# An antibody Fv against a DUF6916 family protein

The starting design was an antibody Fv, with its heavy and light chain loops resting on a DUF6916 family protein from Tistrella mobilis. All structures and binding effects described here came from computation, with nothing measured.

Target sequence: MQPDTRTFAIPSASDFESALGTTFVVPGETPDAPIEILTLRRVERRKPSPPAFAEHFSLILRGSRTDVSIDPQMVLLEHETLGVLHLFMSPFGLTPEGLVRYQIVFA

Starting design: VH: EVKLQESGGGLVQPGGSLKLSCATSGFTFSDYFMYWVRQTPEKRLEWVAYISTEGSATYYPDTVKGRFTISRDNAKNTLYLQMSRLKSEDTAMYYCAREDDYSSLDYWGQGTTVTVSS VL: DIVLTQSPSSLSASLGDTITITCHASQNVYDLLSWYQQKPGNIPKLLIYKASSLLTGVPSRFSGSGSGTGFTLTISSLQPEDIATYYCQQNYRRHNTFGGGTKLEIK

Co-folded model of the target and the binder:
Amino acid sequence: MQPDTRTFAIPSASDFESALGTTFVVPGETPDAPIEILTLRRVERRKPSPPAFAEHFSLILRGSRTDVSIDPQMVLLEHETLGVLHLFMSPFGLTPEGLVRYQIVFA
Amino acid sequence: EVKLQESGGGLVQPGGSLKLSCATSGFTFSDYFMYWVRQTPEKRLEWVAYISTEGSATYYPDTVKGRFTISRDNAKNTLYLQMSRLKSEDTAMYYCAREDDYSSLDYWGQGTTVTVSS
Amino acid sequence: DIVLTQSPSSLSASLGDTITITCHASQNVYDLLSWYQQKPGNIPKLLIYKASSLLTGVPSRFSGSGSGTGFTLTISSLQPEDIATYYCQQNYRRHNTFGGGTKLEIK
């Protein structure tokens, strides 16, 4: 069970699809020095598991730094319309330009 | 070699419609967000539409929202811009452009001119 | 929308000069800012991404700096082929905006 305080509803796959190409800030110690700024590149949907109460989808995000890779962990993500999310995120490769690709899996 | 080639521009009366095309080659088109950018006679650059890799998300500035529709056919490696209810302020050179991994526009086509005039 | 204000709108300089062009963003865009060059009669070309990273093939006399809201493009040892209009573009919000451009002439 995700240990969040659930101040916001978890966005749907459609909510994330509406956010394709937008940025998510991983906050750092100060507001002007984030750990990363991620861009949502893809929403990959999968067949729901029975019983079909929850969507099965993954987010593919791209970092903006070549000098930072965020280890698999729960991260805070700040977004202009989706608010603050606290989700498990892991790296899974690099772009040709050396930026880290990240994945967030729902269910 | 990455290549972008626009077509479909021309002279049109106010209230008219045009559909622009951008043929692409030399890269895996379906992996890239794509843009339409216009350059006005005053040489201002204005973003007018962009589209996600599979076309599931499209975005427009308020100046064209509801009048322009961006689309793509990934099987044909082609980007489109359907323009409706054209106004004189839509007169511009229209470019298609490819977004790179830093969200900058690393390749641009040669452009196609749209003139909206009575 | 994030407004980018370029300064100056036009500039006249001598061969060999060092010139600077500024771009001010109405909101924090971190270092997610690009510079483009458009020579007379040509299409725009990307010069600099991520505020200060030069594209391969761009002469080293071009440099970019800044973060947050203030950005500078510097051209040292001005050459005849540098006659162009220069544009900044923010890459932080997907409703990307361009600056109004700076026209560079050589007297």

Numbering runs sequentially along each chain. Binder residues are marked heavy or light, and unmarked residues belong to the target.

Heavy Phe33 and CDR-H2 covered the target's Leu20, just beyond a helix. Heavy CDR-H3 met Arg41, Arg62 and the stretch from Thr95 to Leu99, while the light chain lay across Thr22, Thr23, Val25 and Ile37. Each design was compared with the parent sequence, meaning the best one found up to that point.

## The heavy chain around Arg41 and Arg62

Design 1 swapped heavy Asp31 to Tyr, heavy Glu99 to Arg and heavy Asp101 to Ile. The first had grazed Arg41, the second had formed a salt bridge with it, and the third had hydrogen-bonded to Arg62 and Thr95, close to the like-charged Glu97. Set against the parent sequence, the variant was predicted to be a far weaker binder. It could not be placed reliably. Facing Arg41 with another positive charge was a plausible cause, though the swaps could not be separated.

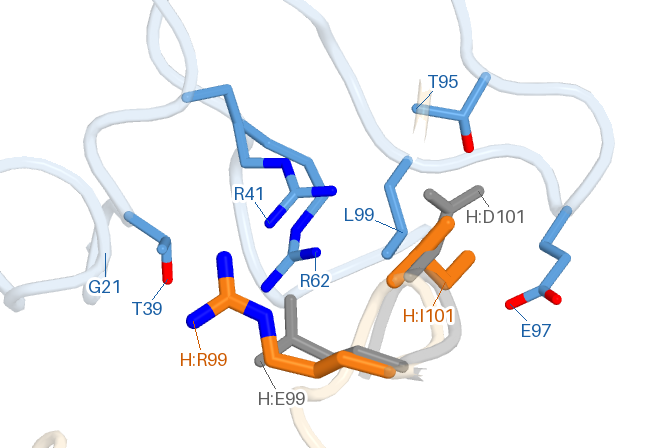
Heavy Asp101 to Ile and heavy Glu99 to Arg, laid onto the earlier pose near Arg41 and Arg62, with old side chains gray, new ones orange and target residues blue. In every panel, a dashed line is a polar contact in that particular model; a bond that most other predictions lack is treated as absent in the text.

Design 2 changed heavy Ala57 to Ile, heavy Asp101 to Arg and heavy Tyr102 to Phe. Heavy Ala57 had touched Leu20, heavy Asp101 had bonded to Arg62 and Thr95, and heavy Tyr102 had leaned on Leu99. With these swaps, the complex was expected to be much less stable. No dependable pose emerged. An arginine might have suited Glu97, but it may also have repelled Arg62.

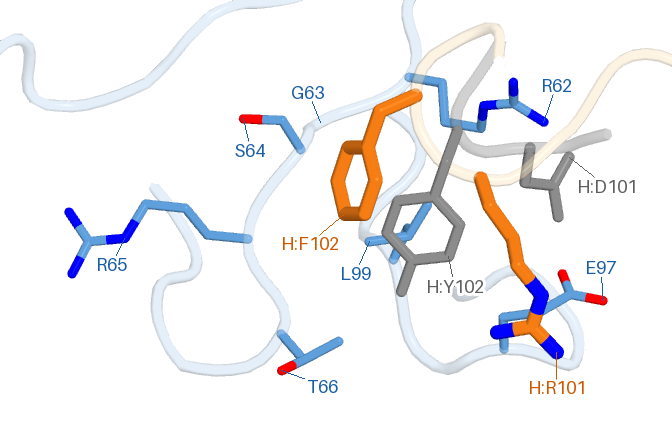
Heavy Asp101 to Arg and heavy Tyr102 to Phe, with Arg62, Glu97 and Leu99.

Design 3 made one swap, heavy Asp31 to Trp, at the edge of Arg41. From what the model said, this likely diminished binding. The large ring still only brushed Arg41, so the contacts did not explain the decline. Removing a negative charge near an arginine may have mattered.

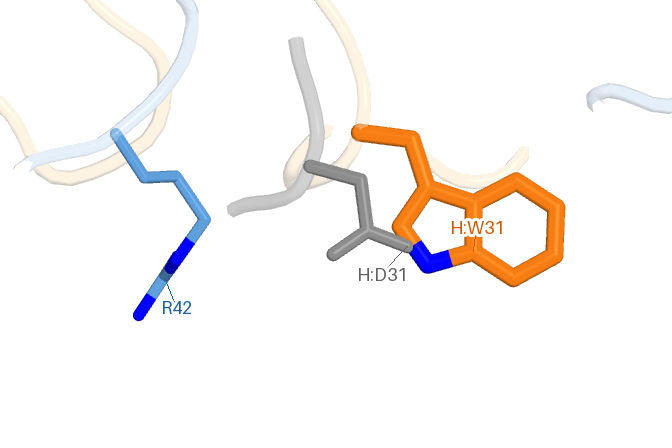
Heavy Asp31 to Trp, with the target's Arg42.

Design 4 combined heavy Phe33 to Trp, heavy Glu99 to Gln and heavy Tyr102 to Phe. These had, respectively, rested against Leu20, Gly21 and Arg41, paired with Arg41, and touched Leu99. The computed verdict was weakened binding relative to the parent sequence. Heavy Trp33 kept the same partners and heavy Phe102 added Glu97, but heavy Gln99 offered Arg41 only a neutral hydrogen bond. The salt bridge from heavy Glu54 to Arg42 also disappeared, along with contacts to Leu20 and Val25 elsewhere. Poorer charge pairing was a likely contributor.

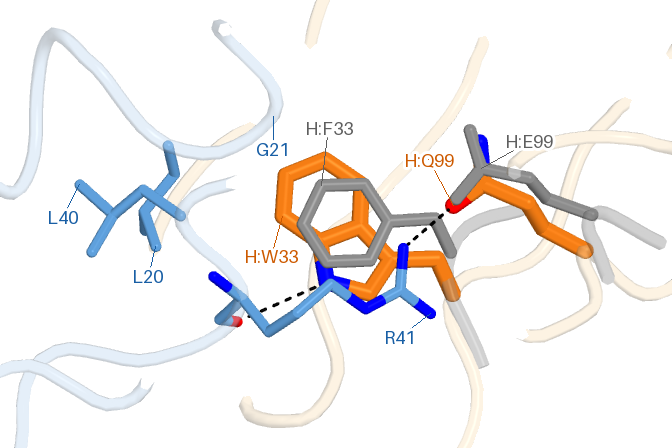
Heavy Phe33 to Trp and heavy Glu99 to Gln, with Leu20, Gly21 and Arg41.

Design 5 swapped heavy Phe33 to Leu, heavy Tyr102 to Ala and light Tyr30 to Leu. The rings had covered the Leu20 patch, Leu99, and Pro34 with Ile37, respectively. The substitutions sharply reduced predicted affinity. The model found no settled arrangement, perhaps because smaller side chains could not replace so much flat aromatic surface.

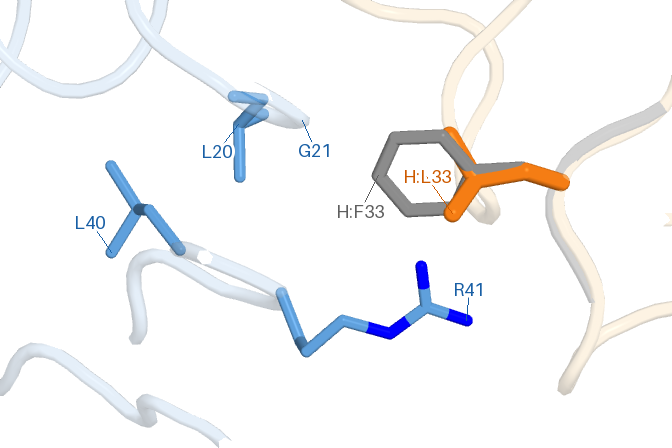
Heavy Phe33 to Leu, laid onto the earlier pose beside Leu20, Gly21 and Arg41.

Design 6 took heavy Phe33 to Glu, heavy Glu54 to Gln and heavy Asp101 to Gln. This involved the ring over Leu20, the salt bridge to Arg42 and the hydrogen bonds to Arg62 and Thr95. Put simply, the binder was predicted to stick far less tightly. Its position was uncertain. A charge against greasy Leu20 could have been costly, as could neutralizing acids near arginines.

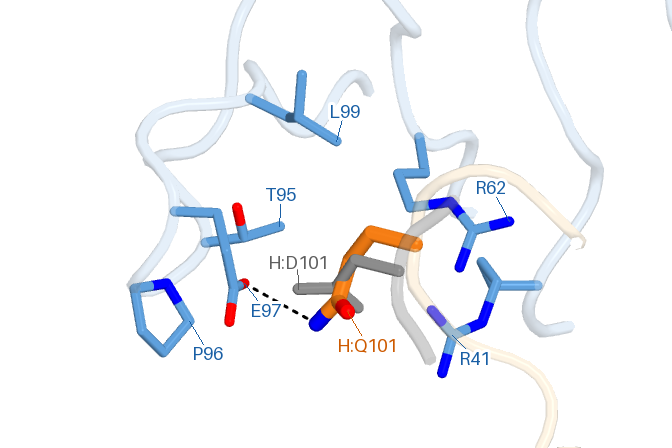
Heavy Asp101 to Gln, with Arg41, Arg62, Thr95 and Glu97.

Design 7 changed only heavy Glu99 to His, at the salt bridge with Arg41. Compared with the parent sequence, this variant was modelled as a much weaker binder, and it had no trustworthy pose. Histidine carries no negative charge and has a stiff ring. As a lone swap, it gave the clearest evidence that the acid facing Arg41 mattered.

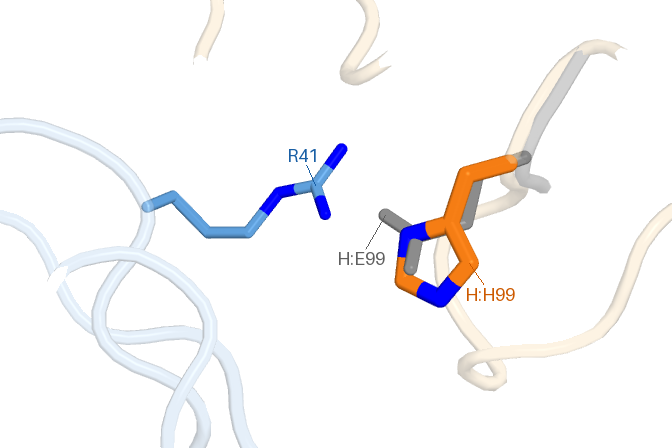
Heavy Glu99 to His, with the target's Arg41.

## The Leu20 patch and its surroundings

Design 8 swapped heavy Tyr50 to Phe, heavy Ser52 to Gly and heavy Tyr102 to Met. Heavy Tyr50 had skimmed Leu20 and Gly21, heavy Ser52 had touched Leu20, and heavy Tyr102 had met Leu99. The complex was expected to be about as stable as before, and the parent sequence was retained. Heavy Phe50 remained marginal, heavy Gly52 lost contact, and heavy Met102 reached both Glu97 and Leu99. Heavy Asp101 gained a salt bridge to Arg41 and light Arg94 a bond to the Leu20 backbone, while the Arg42 salt bridge and some contacts with Arg62 and Thr95 vanished. Gains and losses apparently balanced.

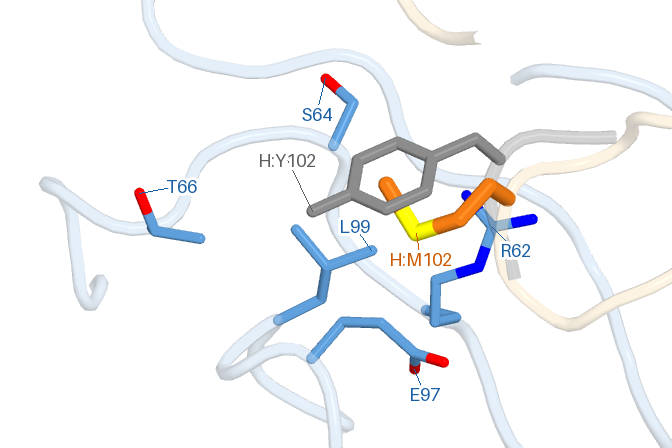
Heavy Tyr102 to Met, with Arg62, Glu97 and Leu99.

Design 9 changed heavy Phe33 to Met and heavy Ala57 to Leu, both touching Leu20, and light Tyr92 to Trp, where the old ring had rested on Thr23 and Val25. According to the model, this likely diminished binding greatly. No clear pose remained to inspect. All three replacements were hydrophobic, which suggested that shape mattered as well as greasiness.

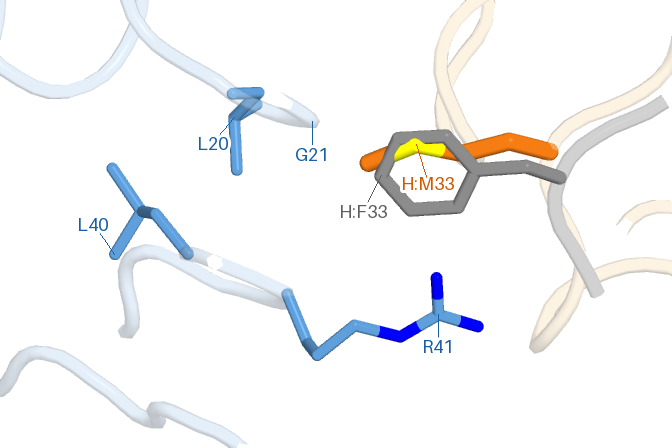
Heavy Phe33 to Met, with Leu20, Gly21 and Arg41.

Design 10 swapped heavy Phe33 to Tyr, heavy Glu54 to Trp and light Lys50 to Ile. The old residues had covered the Leu20 patch, paired with Arg42 and hydrogen-bonded to the Ser64 backbone. The prediction was for greatly weakened binding. The Fv could not be positioned with confidence. The last two swaps removed polar groups that had target partners, so the added hydroxyl at heavy 33 could not be singled out.

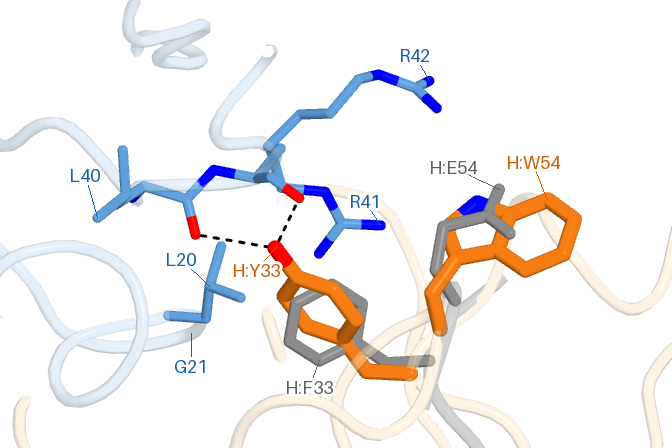
Heavy Phe33 to Tyr and heavy Glu54 to Trp, with Leu20, Arg41 and Arg42.

Design 11 changed heavy Ser56 to Glu, where the serine had only just reached Leu20. The substitution enhanced predicted affinity, and this design became the parent sequence. Heavy Glu56 now lay against Leu20. Its longer carbon stem probably supplied the contact, with the charged tip free to remain in water.

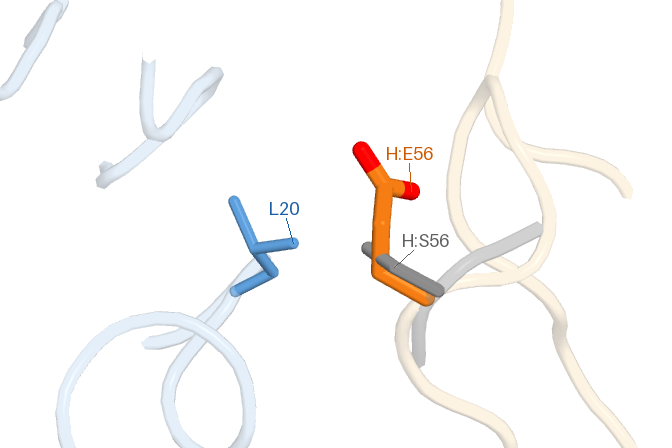
Heavy Ser56 to Glu, with the target's Leu20.

Design 12 swapped heavy Tyr50 to Ser, heavy Ser52 to Val and heavy Thr53 to Pro. In the new parent sequence, these had bonded to the Leu20 backbone, touched Leu20, and grazed Arg41 and Arg42, respectively. In short, the binder was expected to hold on much less tightly. Heavy Val52 still met Leu20, but heavy Ser50 and Pro53 made no lasting contact, and heavy Glu56 slipped off Leu20. The serine was probably too short for the backbone bond, and proline may have reshaped the loop.

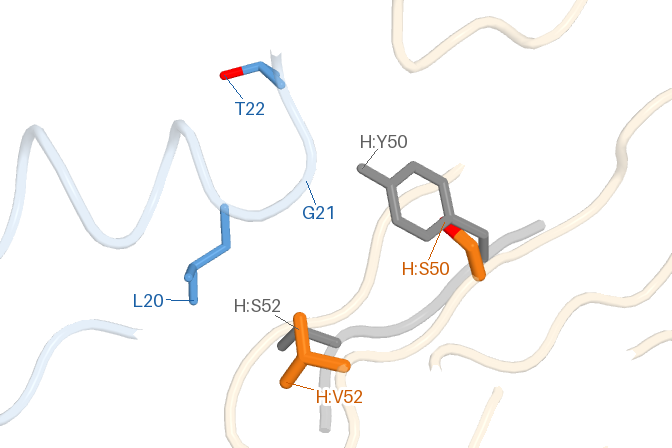
Heavy Ser52 to Val and heavy Tyr50 to Ser, with Leu20, Gly21 and Thr22.

## CDR-H3 and its neighbouring loops

Design 13 changed heavy Ser104 to Pro, at a position with no consistent target contact. Against the parent sequence, the variant was a weaker predicted binder. Proline made no contact either, but heavy Asp101 lost its contact with Thr95 and the salt bridge it made to Arg62 in this parent sequence. Constraining the backbone probably displaced the nearby binding residue.

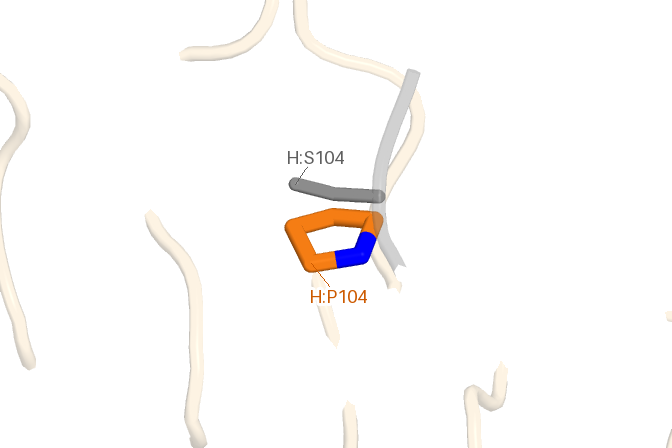
Heavy Ser104 to Pro, with no target residue close enough to be drawn.

Design 14 combined heavy Phe33 to Glu, heavy Tyr59 to Val and heavy Asp101 to Asn. These had covered the Leu20 patch, bonded to the Ser18 backbone and paired with Arg62, respectively. Given these swaps, the modelled complex was far less stable. Heavy Asn101 hydrogen-bonded to Arg62 and Glu97, but heavy Val59 lost contact and heavy Glu33 only skimmed Gly21 and Arg41. The salt bridge from heavy Glu99 to Arg41 also broke. Losing the ring may have both uncovered Leu20 and unsettled Arg41.

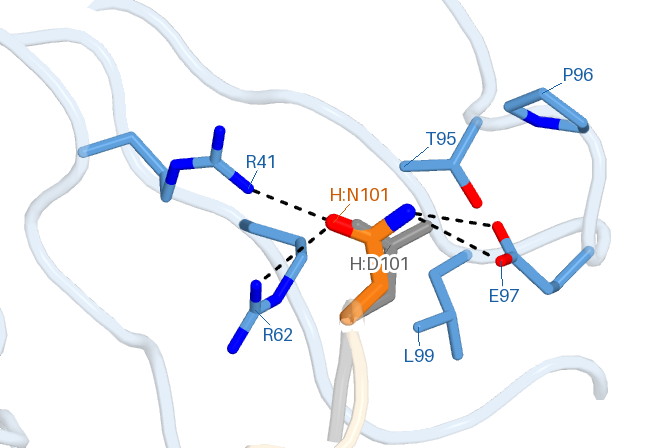
Heavy Asp101 to Asn, with Arg41, Arg62, Thr95 and Glu97.

Design 15 swapped heavy Tyr59 to Ser, heavy Asp101 to Gln and light Tyr92 to Phe. Their partners had been the Ser18 backbone; Arg62, Thr95 and Glu97; and Thr23 and Val25, respectively. The model indicated that binding was likely enhanced, and all three swaps entered the parent sequence. Heavy Ser59 gave up the Ser18 bond. Heavy Gln101 kept its backbone bond to Arg62 and touched Leu99, without placing a negative charge beside Glu97. Light Phe92 kept its contacts and added Ile37. Better hydrophobic contact or relief of repulsion could have explained the gain.

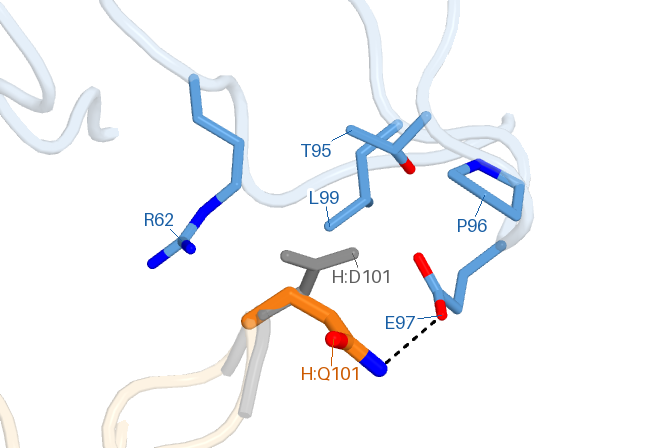
Heavy Asp101 to Gln, with Arg62, Glu97 and Leu99.

Design 16 changed heavy Ala57 to Gly, heavy Gln101 back to Asp and light Asn91 to Gln. Heavy Ala57 had been brushing Glu17, Ser18 and Leu20, heavy Gln101 had met Arg62, Glu97 and Leu99, and light Asn91 had lacked a regular partner. The computed verdict was improved binding, making this the parent sequence. Heavy Gly57 stayed peripheral, and light Gln91 just reached Thr23. Heavy Asp101 bonded to Thr95, despite again lying near Glu97. Heavy Tyr50, Tyr102 and Ser103 gained contacts with Gly21, Glu97 and Arg62, respectively, while light Tyr30 left Val25. The loops may have seated better overall, but no swap could be credited alone.

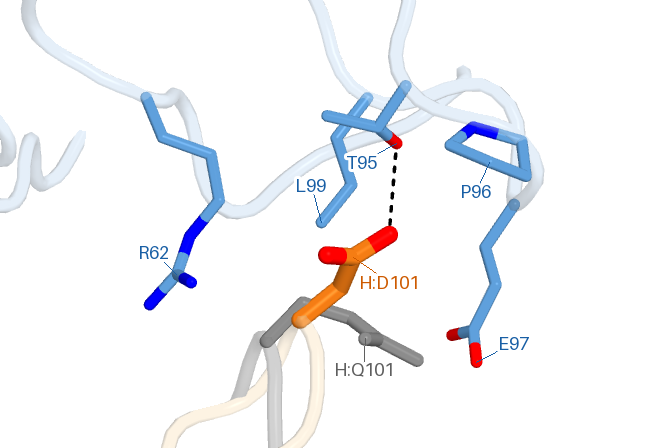
Heavy Gln101 to Asp, with Arg62, Thr95 and Glu97.

## The light chain along Thr23

Design 17 swapped light Asn28 to Ala, light Phe92 to His and light Arg94 to His. Light Asn28 had made no persistent contact, light Phe92 had covered Thr23, Val25 and Ile37, and light Arg94 had touched Thr22 and bonded to the Ser18 backbone. The substitutions reduced predicted affinity. Light Ala28 remained uninvolved. Light His92 added a hydrogen bond to Thr23 but lost the hydrophobic contacts, and light His94 kept only Thr22. The new bond probably could not repay those losses.

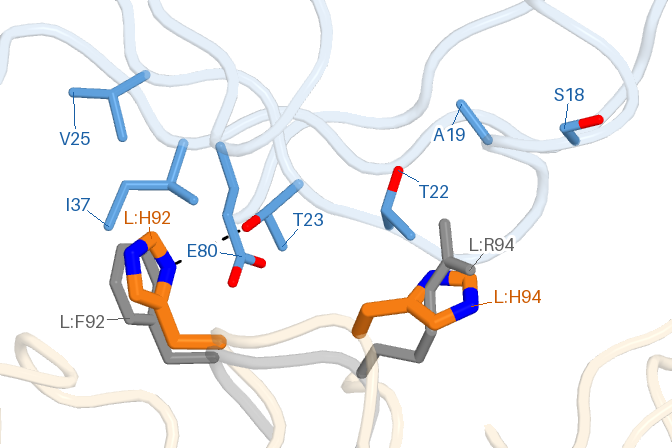
Light Phe92 to His and light Arg94 to His, with Ser18, Thr22, Thr23, Val25 and Ile37.

## The resulting interface

Design 16 was the best overall, with a confidently modelled interface and far better predicted binding than the start. It carried heavy Ser56 to Glu, Ala57 to Gly and Tyr59 to Ser, plus light Asn91 to Gln and Tyr92 to Phe.

Final design: VH: EVKLQESGGGLVQPGGSLKLSCATSGFTFSDYFMYWVRQTPEKRLEWVAYISTEGEGTSYPDTVKGRFTISRDNAKNTLYLQMSRLKSEDTAMYYCAREDDYSSLDYWGQGTTVTVSS VL: DIVLTQSPSSLSASLGDTITITCHASQNVYDLLSWYQQKPGNIPKLLIYKASSLLTGVPSRFSGSGSGTGFTLTISSLQPEDIATYYCQQQFRRHNTFGGGTKLEIK

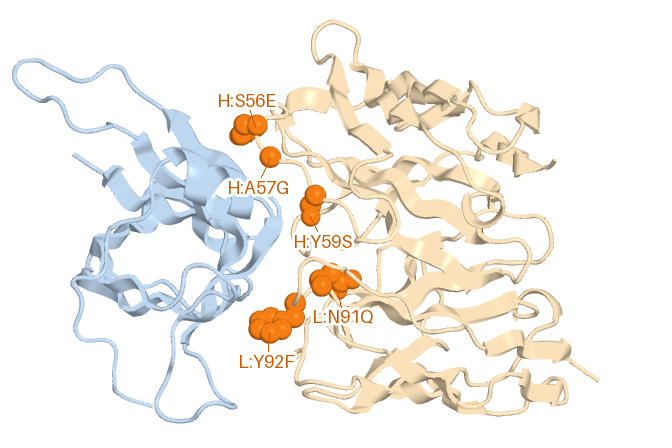
The final complex, with the target pale blue, the binder pale orange and side chains that differ from the start as orange spheres.

## What the target wanted

The predictions favored an acid at heavy 99 facing Arg41, and Phe at heavy 33 over Leu20 and Gly21, although that ring was only ever replaced alongside other swaps. Around Leu20, they favored the reach of Glu at heavy 56, with heavy Tyr50 bonding to the backbone. Heavy 101 accepted Asp or Gln, both holding Arg62 through their own backbone, while heavy 102 supplied a large side chain against Leu99.

On the light chain, the favored design had aromatic rings at 30 and 92 for the surface formed by Pro34, Ile37 and Val25. Long basic side chains at light 50, 93 and 94 reached Ser64, Glu80 and Ser18, respectively.

The predictions argued against removing the charge at heavy 99, putting Trp at heavy 31 or placing Pro at heavy 104. Less directly, they also discouraged trading the rings over hydrophobic patches for smaller or polar side chains.